# Fitting a minibinder to FliW

The site on the bacterial flagellar assembly factor FliW poses a mixed chemical problem. Greasy side chains lie among charged ones and exposed loop backbone, so a binder must cover nonpolar surface without stranding polar groups. Every structure and outcome here is computed, and none has been measured in an assay.

Target sequence: MKGDYRVKLFTSRFGEIDIEEDKLINFTQGLLGFPDVKRYIVLDHPNNPDIPLKWLQAIDDPDLAFVITDPLLFYPDYNPEIDEHDLKGLNITEAEDCGIISIVTIPHGEPEKMTANLQGPVLVNLRTREGKQIVLESDKYPLRYSLIKDIPVSKP

Starting binder, a 91-residue minibinder: SRRARRIERIARQRNHDPFLRSDEDDMDDEEIRLFVYLALGMVQNNGGNPSVLRRARRLLKRLKKVLAKYNDPEFVKKNEKIFRRIEKILA

The predicted pose of the binder on its target:
């Protein structure tokens, strides 16, 4: 540790890794279904920075991580209406301070059927690193948004 | 709420947990397939965003290098077919 606050984290997927404490994300209410697990860190693929998947790894549970993505990579018009209560609860005052993450589900053996949860986005205040998973009140965005589409063979 | 409970149930379901390897030389069939499909998804849905397209091109280039060393001709042919689909969209 050389004053940049690197610590070791044990994970079941990646073994023991070095992390920076100032990159922790705190979910005061946890994620939906995991209310008691509150401290997470985003892990990138170590050798493939262009892969659009990352891991939201629990600090306090080596076995718990969520596959995540940036929904704008697959839905460029994604612009959920976030109510003021949730923004205030996260101390978000400007749009550029709000990070949005989607949890990805990958069915076993069928990666072409992977989906992102666009109805339950994970919000992060990029300045304070506070986070919350919210549930959108509208049906505009699907719970299981398919990340892979077939390409039309021809188009007039 | 009902939506919250649906999200909780999905979060707890057993899903494929892609074991992402740390080294290109250690990528297996399943990881290569996943990355090829992710590249396809980015270009199919992106609406022409240059930053996303550059990212997809870099990923495609890396995967071609991995496949050049791969010793399974049928698997290589299948993935090259998807590469051609990606390149057609990028044209």
């Amino acid at each position: 540790m050389k004053g940049d606050y690197r610590v070791k984290l044990f994970t079941s997927r990646f073994g023991e890794i070095d992390i920076e404490e100032d990159k922790l994300i705190n979910f005061t209410q946890g994620l939906l279904g995991f209310p008691d697990v509150k401290r997470y860190i985003v892990l990138d693929h170590p050798n493939n920075p262009d892969i659009p998947l990352k891991w939201l790894q629990a600090i306090d549970d080596p076995d718990l991580a969520f596959v995540i993505t940036d929904p704008l990579l697959f839905y460029p018009d994604y612009n959920p209406e976030i109510d003021e209560h949730d923004l205030k609860g996260l101390n978000i005052t400007e749009a550029e301070d709000c990070g949005i993450i989607s949890i990805v589900t990958i069915p076993h053996g069928e990666p072409e059927k992977m989906t992102a949860n666009l109805q339950g986005p994970v919000l992060v205040n990029l300045r304070t690193r506070e986070g919350k998973q919210i549930v959108l009140e509208s049906d505009k965005y699907p719970l299981r948004y398919s990340l892979i589409k077939d390409i039309p063979v021809s188009k007039p | 709420s009902r939506r919250a409970r649906r999200i909780e149930r999905i979060a707890r379901q057993r899903n494929h947990d892609p074991f992402l390897r740390s080294d290109e030389d250690d990528m297996d069939d399943e990881e290569i397939r996943l990355f090829v499909y992710l590249a396809l998804g980015m270009v199919q849905n992106n609406g022409g965003n240059p930053s996303v397209l550059r990212r997809a091109r870099r990923l495609l280039k890396r995967l071609k290098k991995v496949l050049a060393k791969y010793n399974d001709p049928e698997f290589v042919k299948k993935n090259e077919k998807i590469f051609r689909r990606i390149e057609k969209i990028l044209a």

Each mutant is compared with the parent, the best design so far. Substitutions are always in the binder.

## 1. Positions 38 and 46

Problem: Do L to I at position 38 and N to M at position 46 impair predicted binding?

Solution: Yes, severely, and no reliable complex emerges. In the parent, L38 on helix 2 rests against target P52, L53 and M114, while loop residue N46 grazes target L73 and P76. Isoleucine branches closer to the backbone and may fit this nonpolar patch poorly, but either substitution could be responsible.

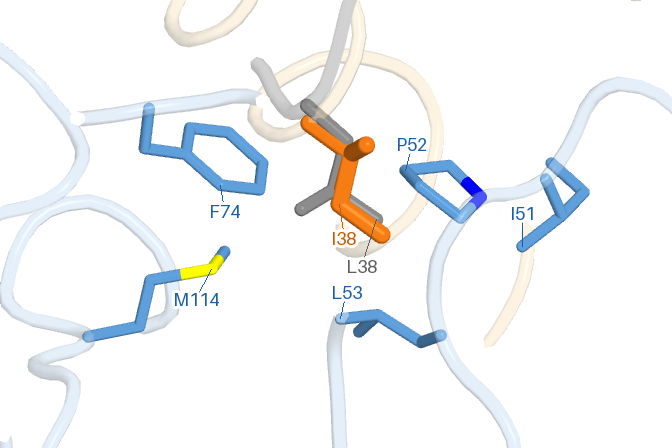
L to I at position 38 near target P52, L53 and M114, with the old side chain gray, the new one orange and target residues blue. These views use one predicted model apiece and draw its polar contacts as dashes; a bond that most other predictions lack is treated as absent in the text.

## 2. Position 42

Problem: Could M to L at position 42 cost the binder some of its modelled grip?

Solution: No, the predicted grip tightens, and this mutant becomes the parent. Both residues sit on helix 2 against target P52 and F74. Leucine is less flexible and may cover these rings with less loss of freedom. Nearby, binder Y37 and L40 pick up target P111 and I148, respectively.

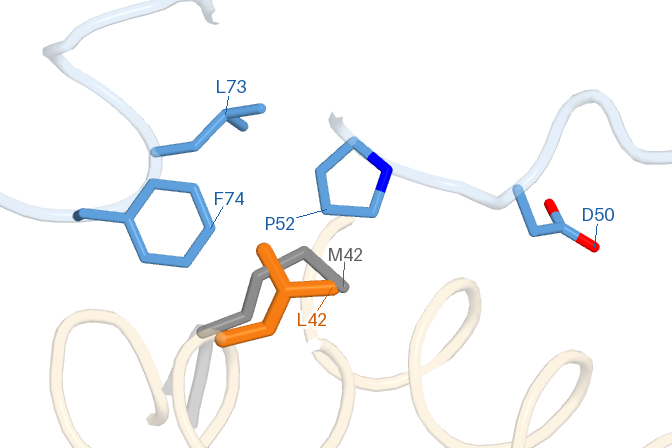
M to L at position 42, with target P52, L73 and F74.

## 3. Positions 19 and 85

Problem: What affinity change is expected from F to G at position 19 with R to E at position 85?

Solution: A decrease, so the parent stays. Loop residue F19 lies against target H45, L53 and W55, whereas glycine holds no lasting contact. On helix 4, R85 only skims target K149, D150 and I151, and glutamate meets P152 instead. A barer, floppier loop is a plausible cause, though the substitutions are not tested separately.

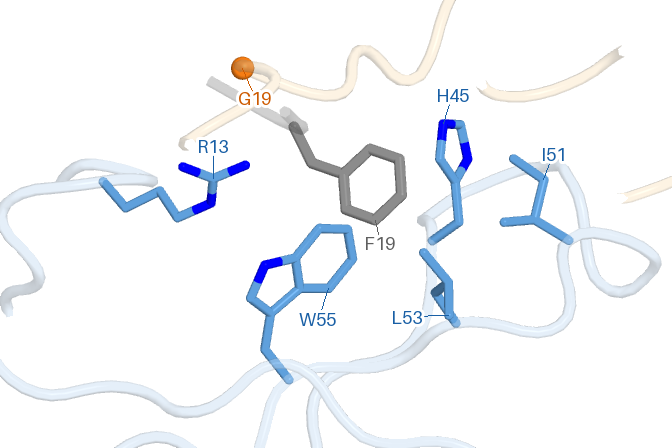
F to G at position 19, with target H45, L53 and W55.

## 4. Positions 3 and 22

Problem: Is R to N at position 3 with S to D at position 22 predicted to favour binding?

Solution: No, the pair is unfavourable and is dropped. R3 on helix 1 hydrogen-bonds to the target backbone at L136, E137 and S138 and forms a salt bridge with D139. Short, neutral asparagine keeps only the contact with target Q119 and V135. Loop position 22 retains its backbone bond to target N47. The lost polar contacts may matter, but so may the added negative charge.

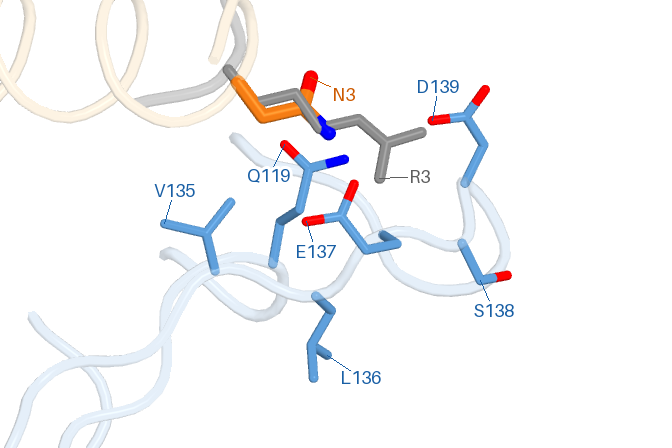
R to N at position 3, with target Q119, V135 and L136 through D139.

## 5. Position 37

Problem: In which direction is Y to W at position 37 predicted to shift affinity?

Solution: Downward, so tyrosine stays. Tryptophan keeps this helix 2 residue's contacts with target P111, E112 and I148 and adds I151. Far away, however, binder R3 loses backbone bonds to target L136 and E137 while new salt bridges form. The larger ring may disturb how the binder sits; its own contacts do not explain the decline.

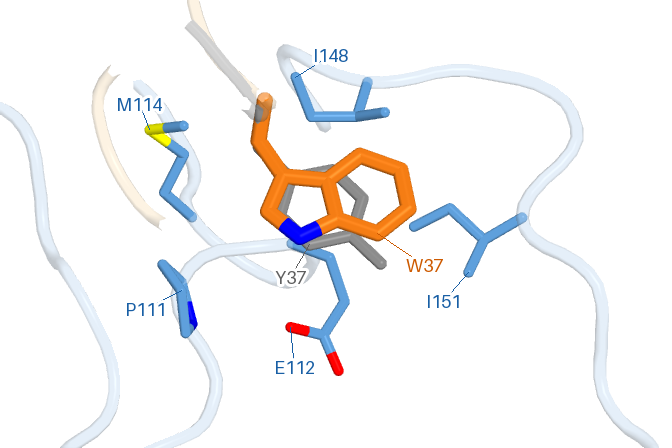
Y to W at position 37, with target P111, E112, I148 and I151.

## 6. Positions 30 and 33

Problem: Do E to K at position 30 and R to Y at position 33 impair modelled binding?

Solution: Yes, greatly; the mutant has no dependable placement and is set aside. On the parent's helix 2, E30 brushes target G109, while R33 bonds to the G109 backbone, lies against P111 and pairs with E112. Tyrosine cannot form that salt bridge, and lysine reverses a nearby charge. Which change matters is unresolved.

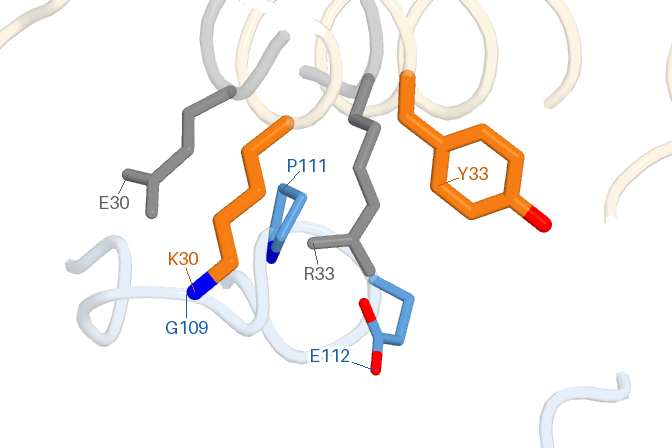
R to Y at position 33 and E to K at position 30, overlaid on the parent's pose beside target G109, P111 and E112.

## 7. Position 59

Problem: Could L to Y at position 59 weaken the predicted grip?

Solution: Yes, it loosens sharply, with no trustworthy pose, so leucine stays. L59 on helix 3 makes a nonpolar contact with target I51. A longer, rigid ring tipped with a hydroxyl may crowd that target loop or upset the binder's own helix packing.

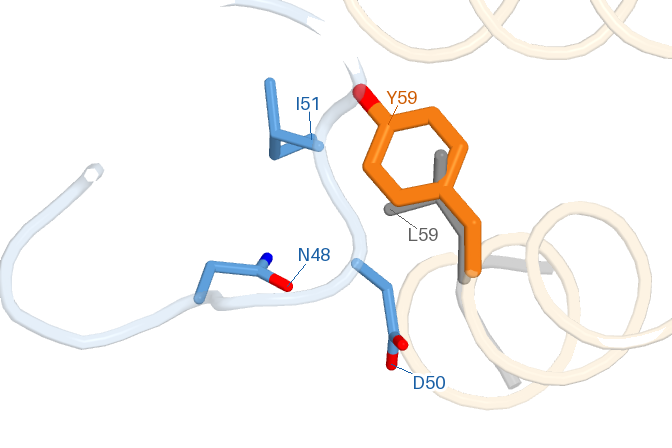
L to Y at position 59, overlaid on the parent's pose near target N48, D50 and I51.

## 8. Positions 8 and 55

Problem: What is the expected affinity change for E to A at position 8 with R to E at position 55?

Solution: A large decrease, and the parent stands. E8 on helix 1 touches target L32 and G33. R55 on helix 3 bonds to the backbone of target D50 and I51 and lies against P52. Neither replacement keeps a stable contact. Glutamate cannot donate those hydrogen bonds and may be repelled by D50, although the alanine could also contribute.

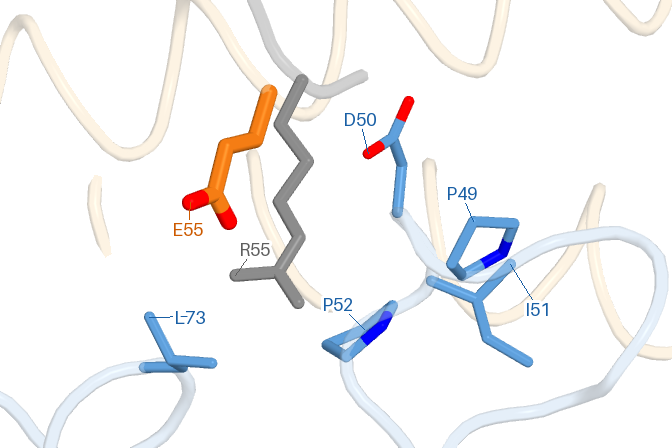
R to E at position 55, with target D50, I51 and P52.

## 9. Positions 11 and 38

Problem: Would A to F at position 11 with L to M at position 38 favour binding in the prediction?

Solution: No, the pair is strongly unfavourable and is discarded. The binder changes pose. A11 on helix 1 sits lightly by target L32, F34 and F66, but phenylalanine ends up against V42 and K54. Methionine keeps leucine's partners and adds target F74. The ring may not fit the original spot, though its effect is not isolated.

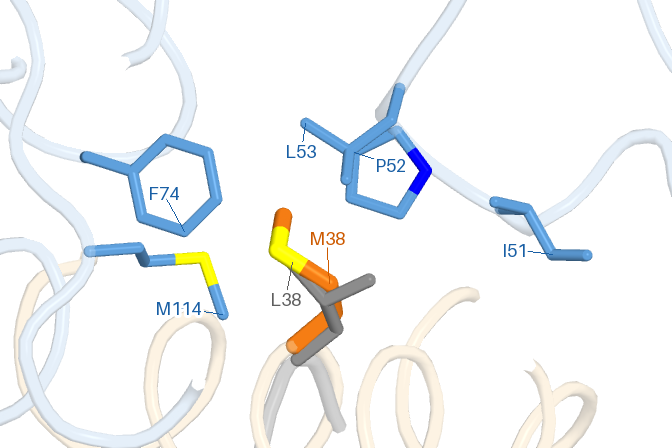
L to M at position 38, with target P52, L53, F74 and M114.

## 10. Positions 11 and 35

Problem: Which way should A to N at position 11 with F to Y at position 35 move predicted affinity?

Solution: Upward, making this the new parent. Where alanine hardly reaches, asparagine fits against target F34 and F66 and hydrogen-bonds to Q133 and the L32 backbone. On helix 2, tyrosine keeps phenylalanine's contact with target I51 and adds a hydrogen bond to H45. Both appear to supply polar partners without sacrificing packing, so neither gets sole credit.

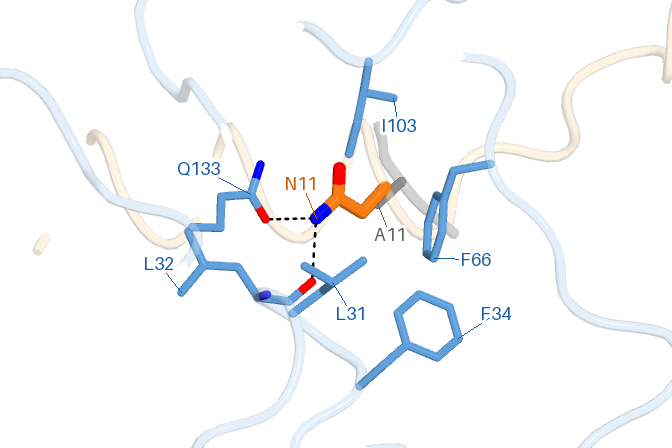
A to N at position 11, with target L32, F34, F66 and Q133.

## 11. Position 16

Problem: Does H to T at position 16 impair predicted binding?

Solution: No, it is left essentially intact, and the parent is kept. Loop residue H16 bonds backbone to backbone with target I106 and also engages H108. Threonine gives these up for a backbone bond to target R13, while binder R14 gains target F66. The loop seems able to trade one set of contacts for another.

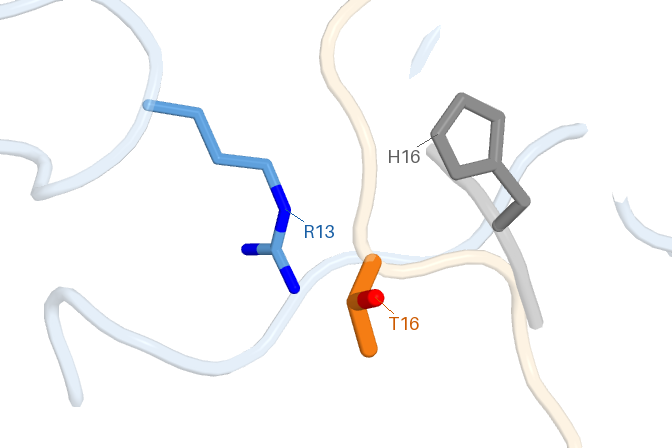
H to T at position 16 near target R13, with the parent overlaid on the mutant's pose.

## 12. Position 12

Problem: Could R to Q at position 12 cost some of the computed grip?

Solution: No, the grip stays about as before, and so does the parent. Like arginine, glutamine on helix 1 bonds to the backbone of target G33 and touches F34. A neutral amide can donate that bond, which suggests the charge is dispensable.

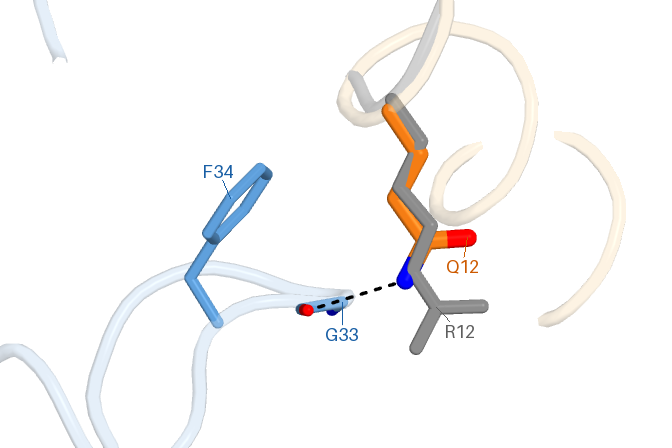
R to Q at position 12, with target G33 and F34.

## 13. Positions 3 and 11

Problem: What affinity change is expected from R to Y at position 3 with N to F at position 11?

Solution: None to speak of, and the mutant is not adopted. Yet the pose moves, and neither ring finds a consistent partner. R3's salt bridges to target E137 and D139 vanish, as do N11's bonds to target L32 and Q133. The contacts do not explain the tie, which cautions against calling either residue essential.

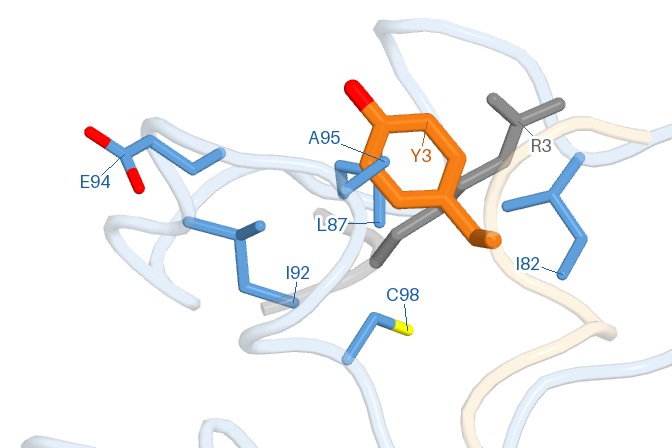
R to Y at position 3, with the parent overlaid on the mutant's pose and target I82, L87, I92 and E94 drawn.

## 14. Positions 3 and 21

Problem: Is R to K at position 3 with R to S at position 21 favourable for modelled binding?

Solution: It is neutral, so the parent remains. Lysine preserves the salt bridge to target D139 and bonds to the L136 and E137 backbone, as suits another long, positive side chain. Loop position 21 has only glancing contacts, with target R13 and N47 before and H45 and N47 after.

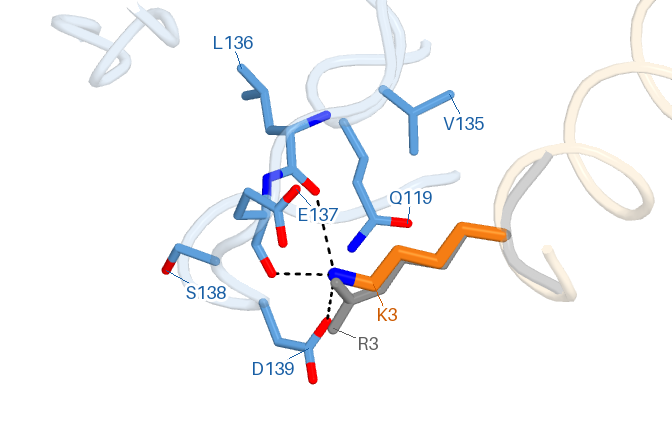
R to K at position 3, with target L136, E137 and D139.

## 15. Positions 19 and 34

Problem: In which direction do F to P at position 19 and L to A at position 34 shift predicted affinity?

Solution: Upward, and both are carried forward. Position 19 exchanges ring contacts with target H45 and W55 for a backbone bond to W55. On helix 2, alanine keeps target P111 but gives up I106 and M114. Meanwhile, binder R21 settles against target L43 and P46 and bonds to the D44 backbone. Unlike glycine in mutant 3, proline restricts the loop and may favour this arrangement, though alanine could help by making room.

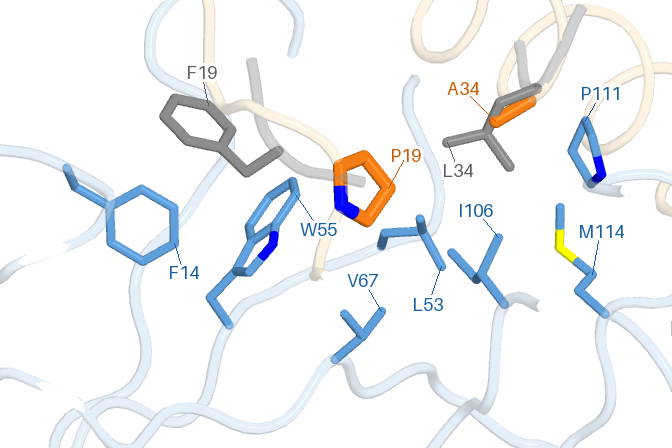
F to P at position 19 and L to A at position 34, with target W55, I106, P111 and M114.

## 16. Position 12

Problem: Does R to H at position 12 impair computed binding?

Solution: No, it is about unchanged, and arginine stays. Both residues lie against target G33 and F34. Histidine adds a bond to the G33 backbone that this parent lacks, with no evident benefit, perhaps because water is an equally good partner.

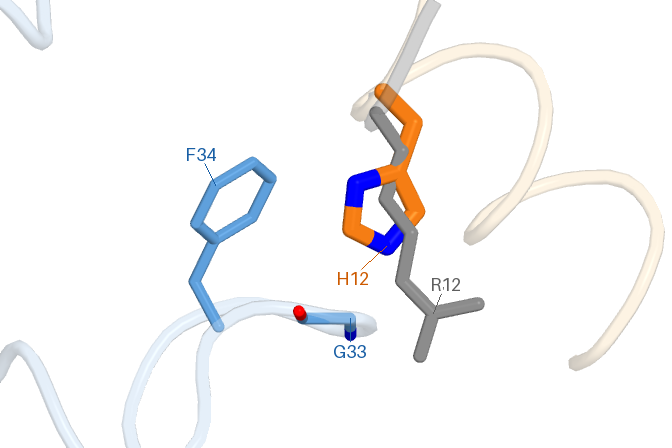
R to H at position 12, with target G33 and F34.

## 17. Position 3

Problem: Could R to K at position 3, alone, loosen the predicted grip?

Solution: No, it holds as before, and the parent is retained. Lysine keeps the contacts with target Q119 and V135, the backbone bonds to L136 and E137, and the D139 salt bridge. As in mutant 14, either positive residue seems to serve.

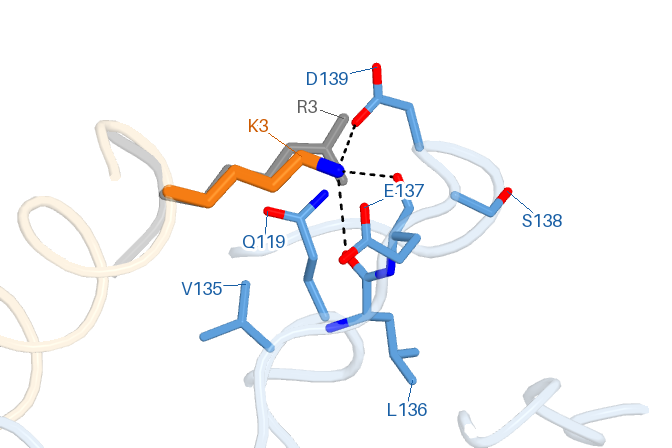
R to K at position 3, with target Q119, V135, E137 and D139.

## 18. Positions 12 and 33

Problem: What is the expected affinity change for R to T at position 12 with R to E at position 33?

Solution: Next to none, so the parent stands. Threonine still touches target G33 and F34. Glutamate still touches target P111, despite approaching the like charge of E112. In this parent R33 already lacks its salt bridge, which may explain the tolerance and argues against blaming mutant 6 simply on lost charge.

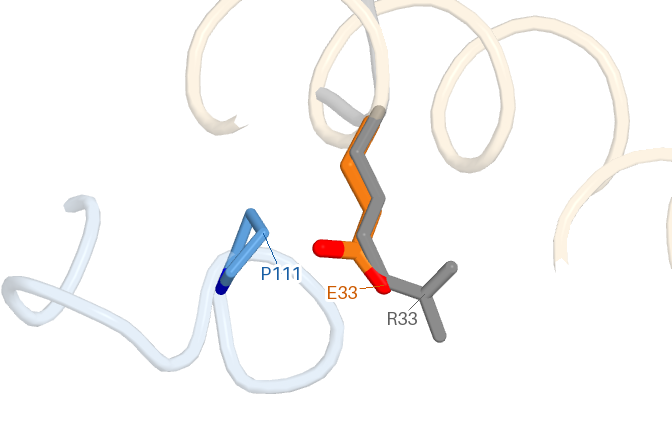
R to E at position 33, with target P111.

## What FliW wants from a binder

The best design is mutant 15, predicted to bind far better than the start, with a confidently modelled interface. It carries A to N at position 11, F to P at position 19, L to A at position 34, F to Y at position 35 and M to L at position 42.

Final sequence: SRRARRIERINRQRNHDPPLRSDEDDMDDEEIRAYVYLALGLVQNNGGNPSVLRRARRLLKRLKKVLAKYNDPEFVKKNEKIFRRIEKILA

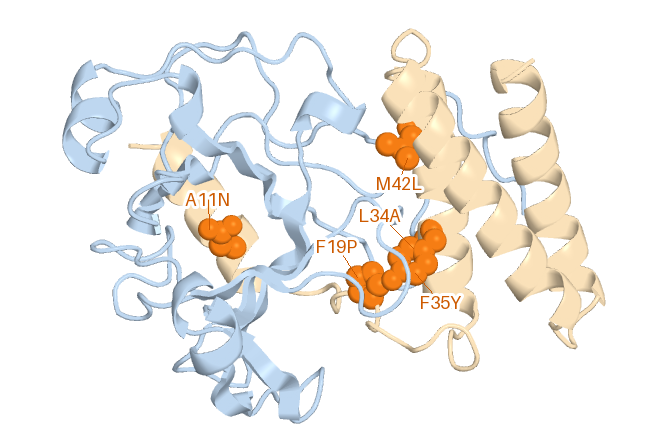
The final complex, with the target pale blue, the binder pale orange and side chains that differ from the start as orange spheres.

The predictions favour a nonpolar centre, with binder L38 and L42 against target P52 and F74, L59 against target I51, and Y37 against target I148. Around it they favour hydrogen-bond donors: binder N11 toward target Q133 and the L32 backbone, and R55 toward the backbone around target D50. Tyrosine at binder position 35 suits target H45 and I51, while proline at 19, paired with alanine at 34, accompanies a loop seated by target W55. Binder position 3 accepts arginine or lysine beside target D139, and position 12 tolerates varied polar residues.

The clearest things to avoid are tryptophan at binder position 37 and tyrosine at 59, each unfavourable on its own in the predictions. Replacing L38, putting glycine at 19 or reversing the charge at 55 also looks risky, though each is tested only alongside another substitution.